# Mutations in a minibinder against a bacterial VOC family protein

The target is a VOC family protein from bacteria.

Target sequence: MTSTTITPFLWFDNTVPQAVEFYTSVFPDAKVEMKSDFIAIFEIQGQRFYALNGGPQFKFTEAVSFFISVDTQEEVDYYWDKLIAGGGEPSMCGWLKDKFGLSWQVIPRKLMEHQASPDRAAAERSQQAMLKMRKIVIADLDKAYAGK

Starting binder sequence: SYLEFLASVMRAMARLYGGVWSELARFVSRLAVEYADNVLEGLILFKAKVKEVMKRRLTPTERKMLKGMVEVIDQLIELERRR

A model of the two together, with the target as the first chain:
């Protein structure tokens, strides 16, 4: 099929089994090819991931994040609540850190539709509303877009 | 292959720690090339190499990590046998 692949290789501080359990609980379609205290191989939505217990020398930063595109507020709420659970941190504009420090963005496609709108004033209102949010609330984006 | 996967893991450890990890990275990288058509035998040979390194004087952390590596290799051998 492809001759070249890109595989996210995640560095954890002695938490590989916990990370696999966590991500498989968040992403029910996840498949675990192999797991151990030291290394794991798992798949989410067809994307392979390697996990390594490399120790405390490296930490995740916001410079890398995983972007989750969803359609409904129910999906936004699900991923937001699940990914923050157990010690994660909300951030602004749909960003969060999970309990391992890995950054995620949970973004409804409606936001991107607003941003691409030829109605630039409405697009700007929707963006200004988003900039004040942590978890994205689609209804509030729609309200701002419409001028409410 | 699983040999290429293990090579990538060993290179990551070698980058940070050097020493025995550099030796293991070179060894498994050669196995990944030489045993590309017989990954199972390459895994068995790498397991033997890791066990040989474990006979040396190691820090407690190195010993724990290499013991974990043997367990990983055993899992990969079982996965490879099912192919």
């Amino acid at each position: 099929m492809t001759s070249t692949t890109i595989t996210p290789f995640l560095w954890f501080d002695n938490t590989v089994p916990q990370a696999v359990e966590f991500y498989t609980s968040v992403f029910p379609d996840a498949k675990v090819e192999m797991k151990s205290d030291f290394i794991a191989i798992f798949e989410i939505q067809g994307q392979r991931f390697y996990a390594l217990n490399g120790g405390p020398q490296f930490k995740f930063t916001e410079a890398v994040s995983f972007f989750i595109s969803v359609d409904t507020q129910e999906e936004v709420d699900y991923y937001w609540d699940k990914l923050i659970a157990g010690g994660g941190e909300p951030s602004m504009c749909g960003w969060l850190k999970d309990k391992f420090g890995l950054s995620w963005q949970v973004i409804p496609r409606k936001l991107m539709e607003h941003q691409a709108s030829p109605d630039r004033a409405a697009a700007e209102r929707s963006q200004q509303a988003m900039l004040k949010m942590r978890k994205i609330v689609i209804a509030d984006l729609d309200k701002a877009y419409a001028g409410k | 292959s699983y040999l290429e996967f293990l090579a990538s893991v060993m290179r990551a450890m070698a980058r940070l720690y050097g020493g025995v990890w550099s030796e293991l990275a070179r060894f498994v990288s050669r196995l990944a090339v030489e045993y590309a058509d017989n990954v199972l035998e390459g895994l068995i040979l790498f397991k033997a190499k890791v066990k040989e390194v474990m006979k040396r004087r190691l820090t407690p952390t190195e010993r724990k990590m290499l013991k974990g590596m043997v367990e990983v290799i055993d899992q990969l051998i079982e996965l490879e046998r099912r192919r």

All structures and binding outcomes described here are computed, not measured.

## R83L

Arg83, the binder's C-terminal residue, has no lasting contact with the target. With leucine there, predicted binding is unchanged from the parent, meaning the best design so far, which only an improved variant replaces. Leu83 also stays clear of the target, which probably explains the result.

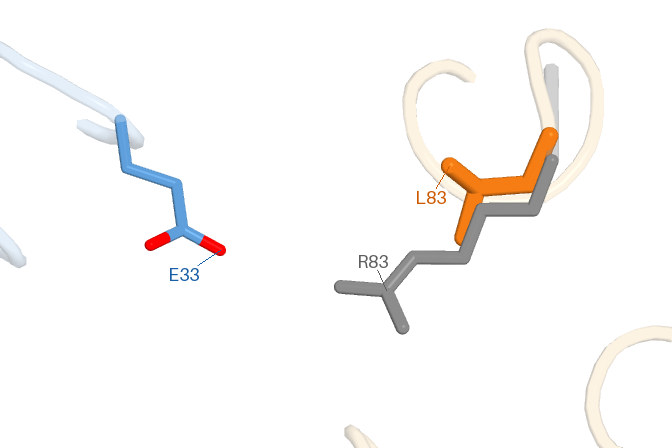
R83L and target Glu33, with the old side chain in gray, the new one in orange and target residues in blue. Each close-up shows one of several predicted models, with close polar atoms joined by dashes; some don't hold up in repeat predictions, and the text doesn't count them.

## M65N

Met65, on binder helix 4, only grazes target Phe38 and Asn53. The asparagine variant is predicted to bind about as well as the parent and is set aside. Asn65 rests against Phe38, apparently too small a gain to matter in this parent.

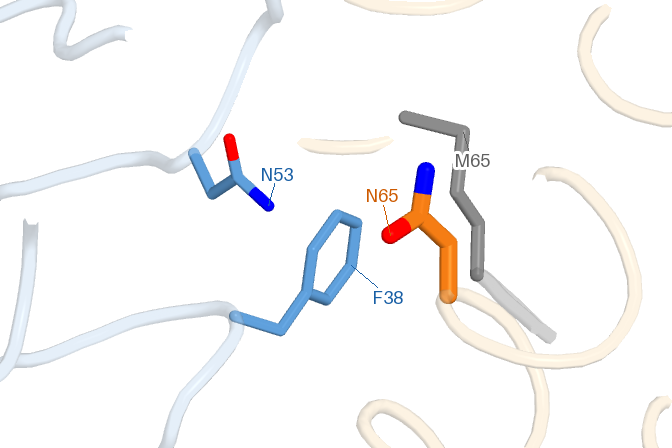
M65N with target Phe38 and Asn53.

## L16R

Leu16, on binder helix 1, lies against target Trp11 and Gln57. Arginine leaves predicted binding much the same. It keeps the Gln57 contact but loses Trp11, and the contacts do not explain why that loss is tolerated.

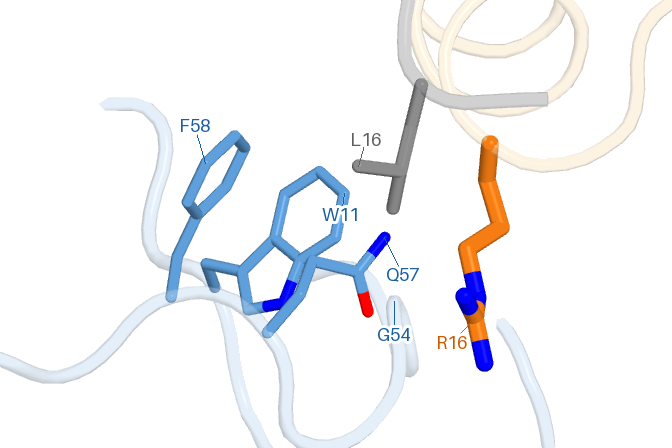
L16R with target Trp11, Gly54, Gln57 and Phe58.

## L16F

Here an aromatic ring replaces binder Leu16 beside target Trp11 and Gln57. Predicted binding is unchanged. Phe16 touches Trp11 and reaches target Phe58 but gives up Gln57, so the gain and loss may cancel.

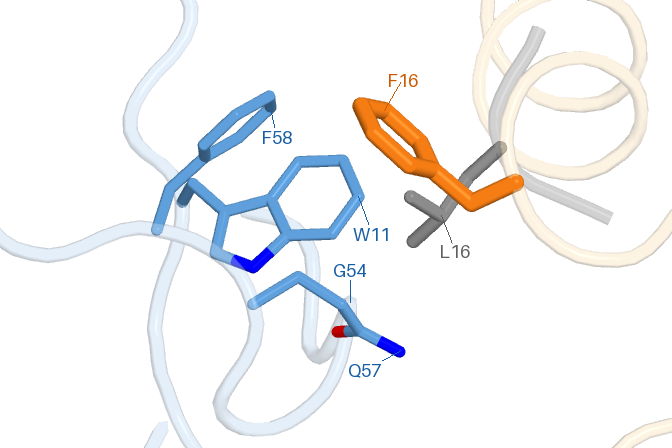
L16F with target Trp11, Gly54, Gln57 and Phe58.

## R83P

Proline replaces binder Arg83, which sits in the terminal loop without engaging the target. The mutation has no appreciable effect on predicted binding. Pro83 finds no partner either, and its rigid backbone is probably easy to accommodate at the chain's end.

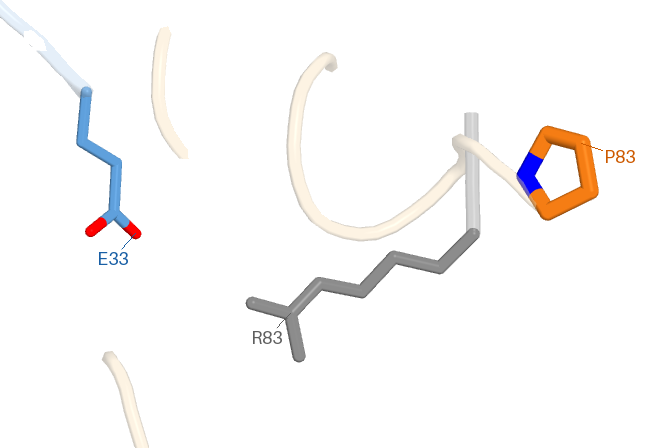
R83P with target Glu33.

## A12W

Ala12, on binder helix 1, just brushes target Trp11 and Leu52. The tryptophan variant is predicted to bind like the parent, so alanine stays. Trp12 does settle against target Trp11 and Phe58, a reminder that added aromatic contact need not bring a predicted benefit.

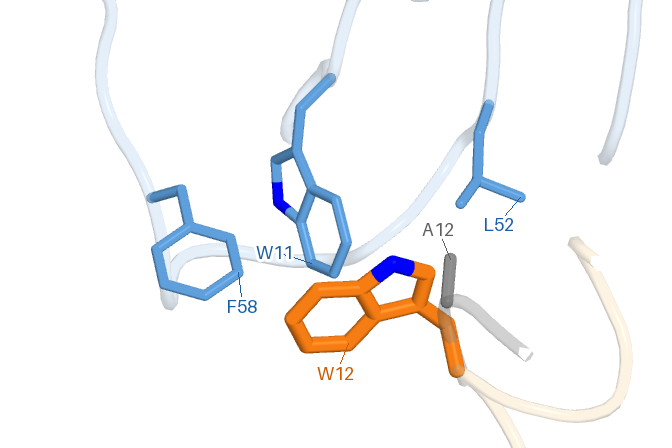
A12W with target Trp11, Leu52 and Phe58.

## L16V

This mutation shortens binder Leu16, the neighbor of target Trp11 and Gln57. The variant is predicted to bind more tightly and becomes the parent. Val16 retains those partners and adds target Phe58. Phenylalanine also reaches Phe58, so that contact alone is an unlikely explanation. The advantage may be that compact valine fits against Trp11, Gln57 and Phe58 together.

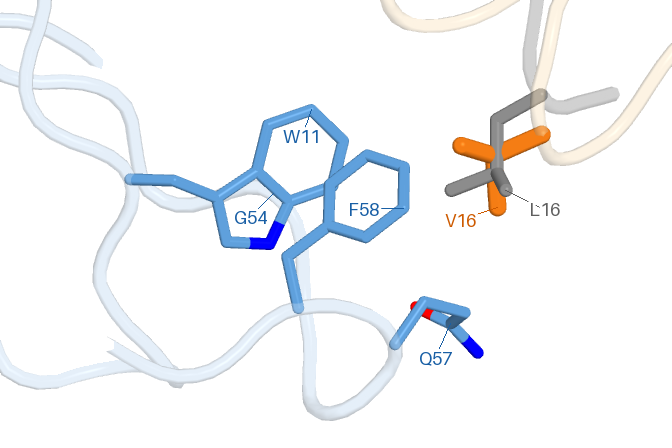
L16V with target Trp11, Gly54, Gln57 and Phe58.

## K64R

Lys64, on binder helix 4, makes only glancing contact with target Asn14. Predicted binding is unchanged with arginine, and lysine is retained. Arg64 preserves the positive charge but has no stable target contact, so there was probably little to lose.

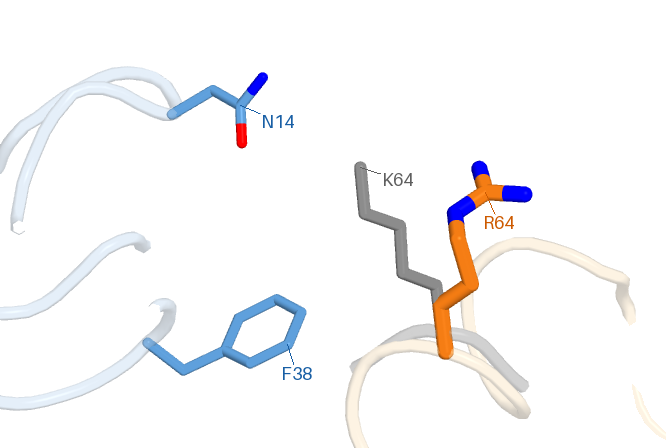
K64R with target Asn14 and Phe38.

## V72G

Val72, on binder helix 4, presses against target Phe38 and Ile39 in the parent. Removing its side chain is predicted to improve binding greatly, and V72G is carried forward with L16V.

Gly72 itself only skims target Met34, Ser36 and Ile39. The gains appear on helix 1, where binder Tyr2 now lies against target Glu33 and Ile41, and binder Val9 meets target Phe38. Valine may have acted as a wedge, holding the rest of the binder away. Glycine usually costs helix stability, but a closer fit could outweigh that here.

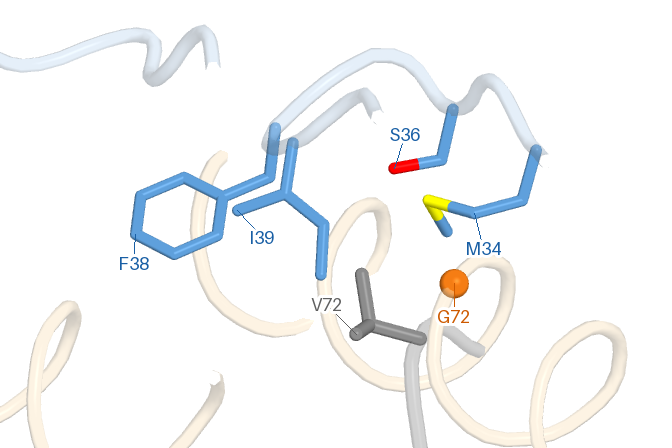
V72G with target Met34, Ser36, Phe38 and Ile39.

## F5I

Phe5, on binder helix 1, covers Ile39, Ile41 and Tyr50 on the target's strands. With isoleucine, predicted binding is reduced, so the parent stands. Ile5 reaches only Tyr50, suggesting that a short, branched side chain cannot span this hydrophobic patch.

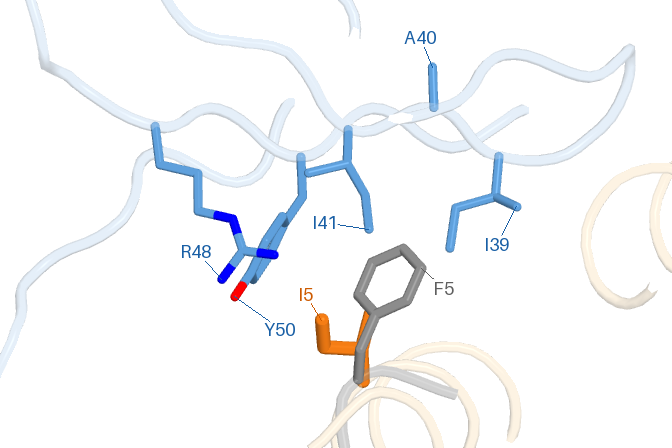
F5I with target Ile39, Ala40, Ile41, Arg48 and Tyr50.

## L76H

Leu76, on binder helix 4, makes a hydrophobic contact with target Met34. The histidine variant is predicted to bind far more weakly and is dropped. His76 leaves Met34 and scarcely reaches target Glu33. Binder Tyr2 picks up Met34 but loses its hydrogen bond and packing with Glu33, and binder Leu79 loses Glu33 too. A polar ring seems to suit this spot poorly and to unsettle its neighbors.

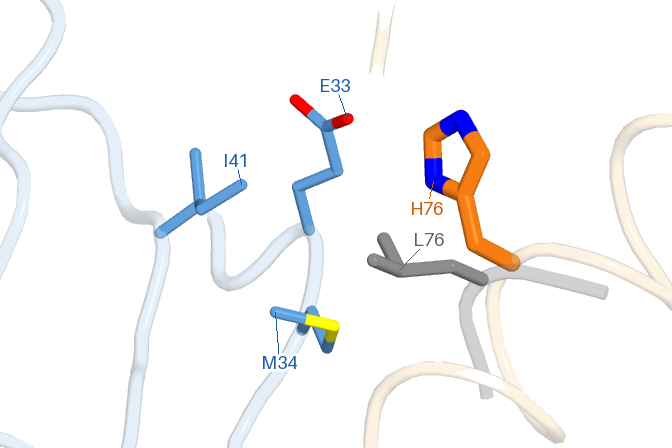
L76H with target Glu33, Met34 and Ile41.

## F5S

Small, polar serine replaces binder Phe5, whose ring contacts target Ile39, Ile41 and Tyr50. The mutation is predicted to impair binding severely. Ser5 touches Tyr50 and hydrogen bonds to it, but this apparently cannot repay the lost packing against the isoleucines.

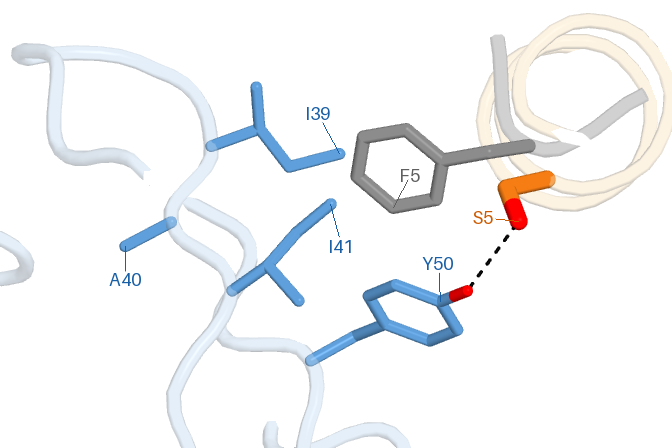
F5S with target Ile39, Ala40, Ile41 and Tyr50.

## M69I

Met69, on binder helix 4, leans on target Phe38. Predicted binding is reduced with isoleucine, so methionine stays. Ile69 still touches Phe38, and the contacts alone do not explain the decline. Flexible methionine may simply follow the ring's shape better.

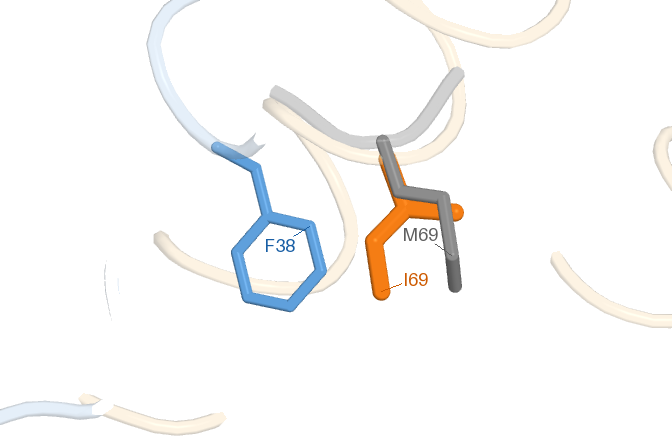
M69I with target Phe38.

## G68N

Gly68, on binder helix 4, hydrogen bonds through its backbone to target Ser36. The asparagine variant is predicted to bind more weakly and is not kept. Asn68 contacts target Asp37 and Phe38, but the Ser36 bond disappears, as does a hydrogen bond that binder Lys64 makes to target Asn14 in this parent. The added side chain probably pushes the helix away from the target loop.

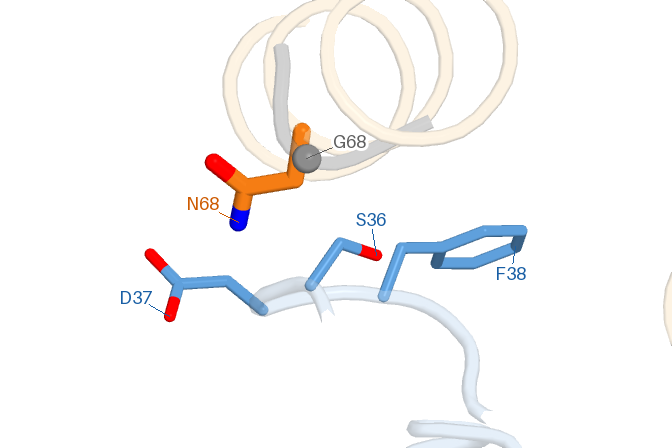
G68N with target Ser36, Asp37 and Phe38.

## F5M

Methionine takes the place of binder Phe5 over target Ile39, Ile41 and Tyr50. This is predicted to impair binding, and phenylalanine remains. Met5 holds Ile39 and Tyr50 but misses Ile41. Together with the isoleucine and serine variants, this suggests that the patch needs a broad side chain as well as a hydrophobic one.

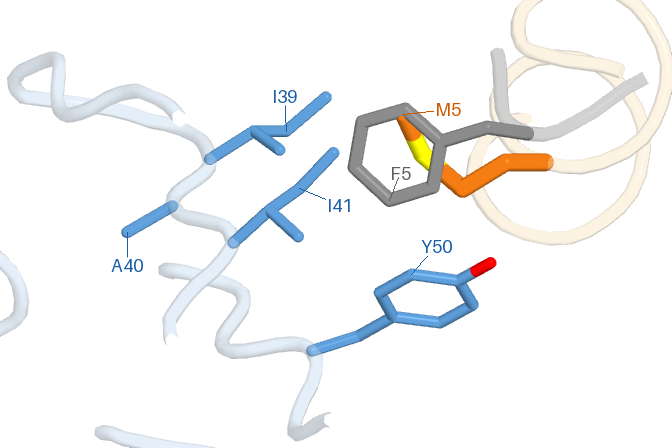
F5M with target Ile39, Ala40, Ile41 and Tyr50.

## M65N on the L16V+V72G parent

In this parent, binder Met65 sits against target Phe38. With asparagine, predicted binding is improved, and the variant becomes the parent. Asn65 keeps the Phe38 contact and hydrogen bonds to target Asn53, although binder Met13 loses touch with target Gly54.

In the starting design, the same mutation gives neither this bond nor a predicted gain. The intervening mutations may have positioned helix 4 so that the short amide can reach Asn53. A mutation's value can thus depend on the rest of the sequence.

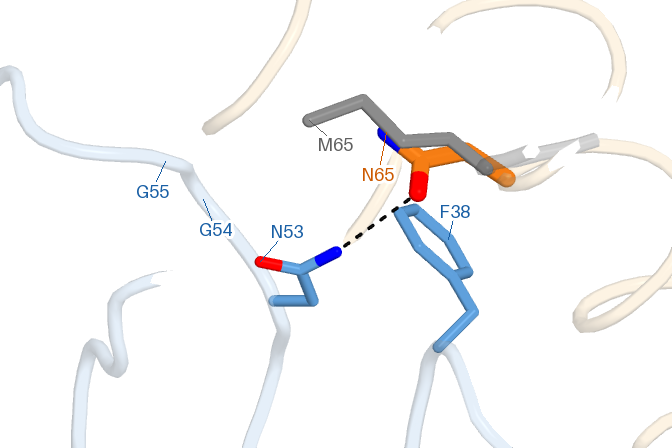
M65N with target Phe38, Asn53, Gly54 and Gly55.

## K64R on the L16V+M65N+V72G parent

Binder Lys64 here donates a hydrogen bond to target Asn14. Arginine leaves predicted binding essentially unchanged, so the parent is retained. Arg64 makes only faint contact with Asn14, which suggests that the bond contributes little.

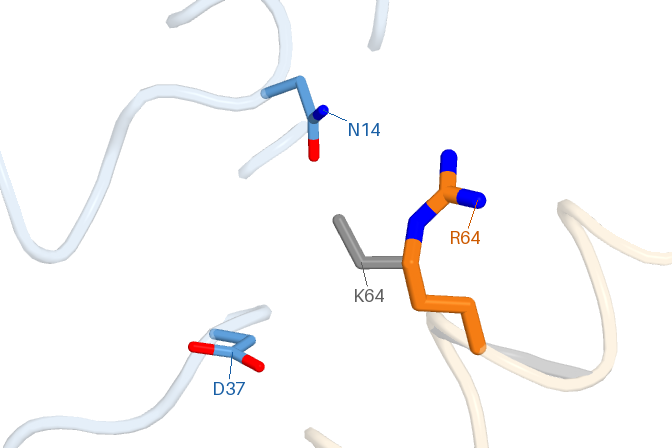
K64R with target Asn14 and Asp37.

## The final design

The best design is L16V+M65N+V72G. It is predicted to bind far more tightly than the start, and its interface is modelled with confidence.

Final binder sequence: SYLEFLASVMRAMARVYGGVWSELARFVSRLAVEYADNVLEGLILFKAKVKEVMKRRLTPTERKNLKGMVEGIDQLIELERRR

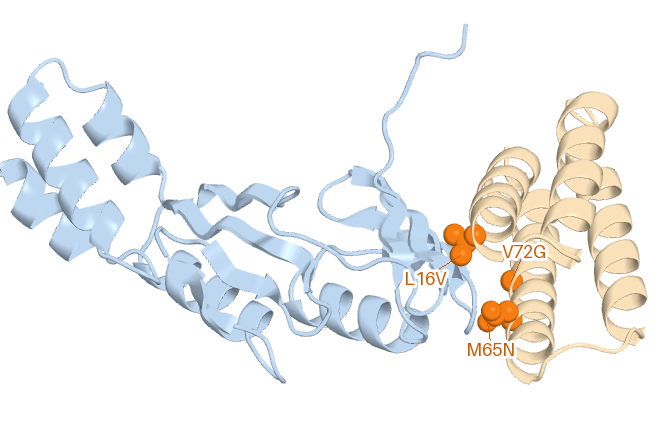
The final complex, with the target in pale blue, the binder in pale orange and side chains that differ from the start as orange spheres.

## What this target wants from a binder

The predictions favor a largely hydrophobic face built from binder helices 1 and 4. On helix 1, they favor the broad ring of Phe5 over target Ile39, Ile41 and Tyr50, and compact Val16 against target Trp11, Gln57 and Phe58. Target Phe38 is a hub, surrounded by binder Val9, Met10, Met13, Trp21, Asn65 and Met69.

On helix 4, they favor glycine at positions 68 and 72, probably for close approach, with flexible Met69 on target Phe38 and nonpolar Leu76 on target Met34. Binder Asn65 is preferred when it can hydrogen bond to target Asn53. Other modelled hydrogen bonds, not probed directly, link binder Tyr2 to target Glu33, and binder Tyr17 and Gln75 to the backbones of target Gly54 and Lys35, respectively.

The predictions disfavor smaller side chains at binder position 5, histidine at 76, isoleucine at 69 and added bulk at 68 or 72. The mutations tried at 12, 64 and 83 make little difference. Overall, the fit of the whole binding face appears to matter more than extra contact at any single residue.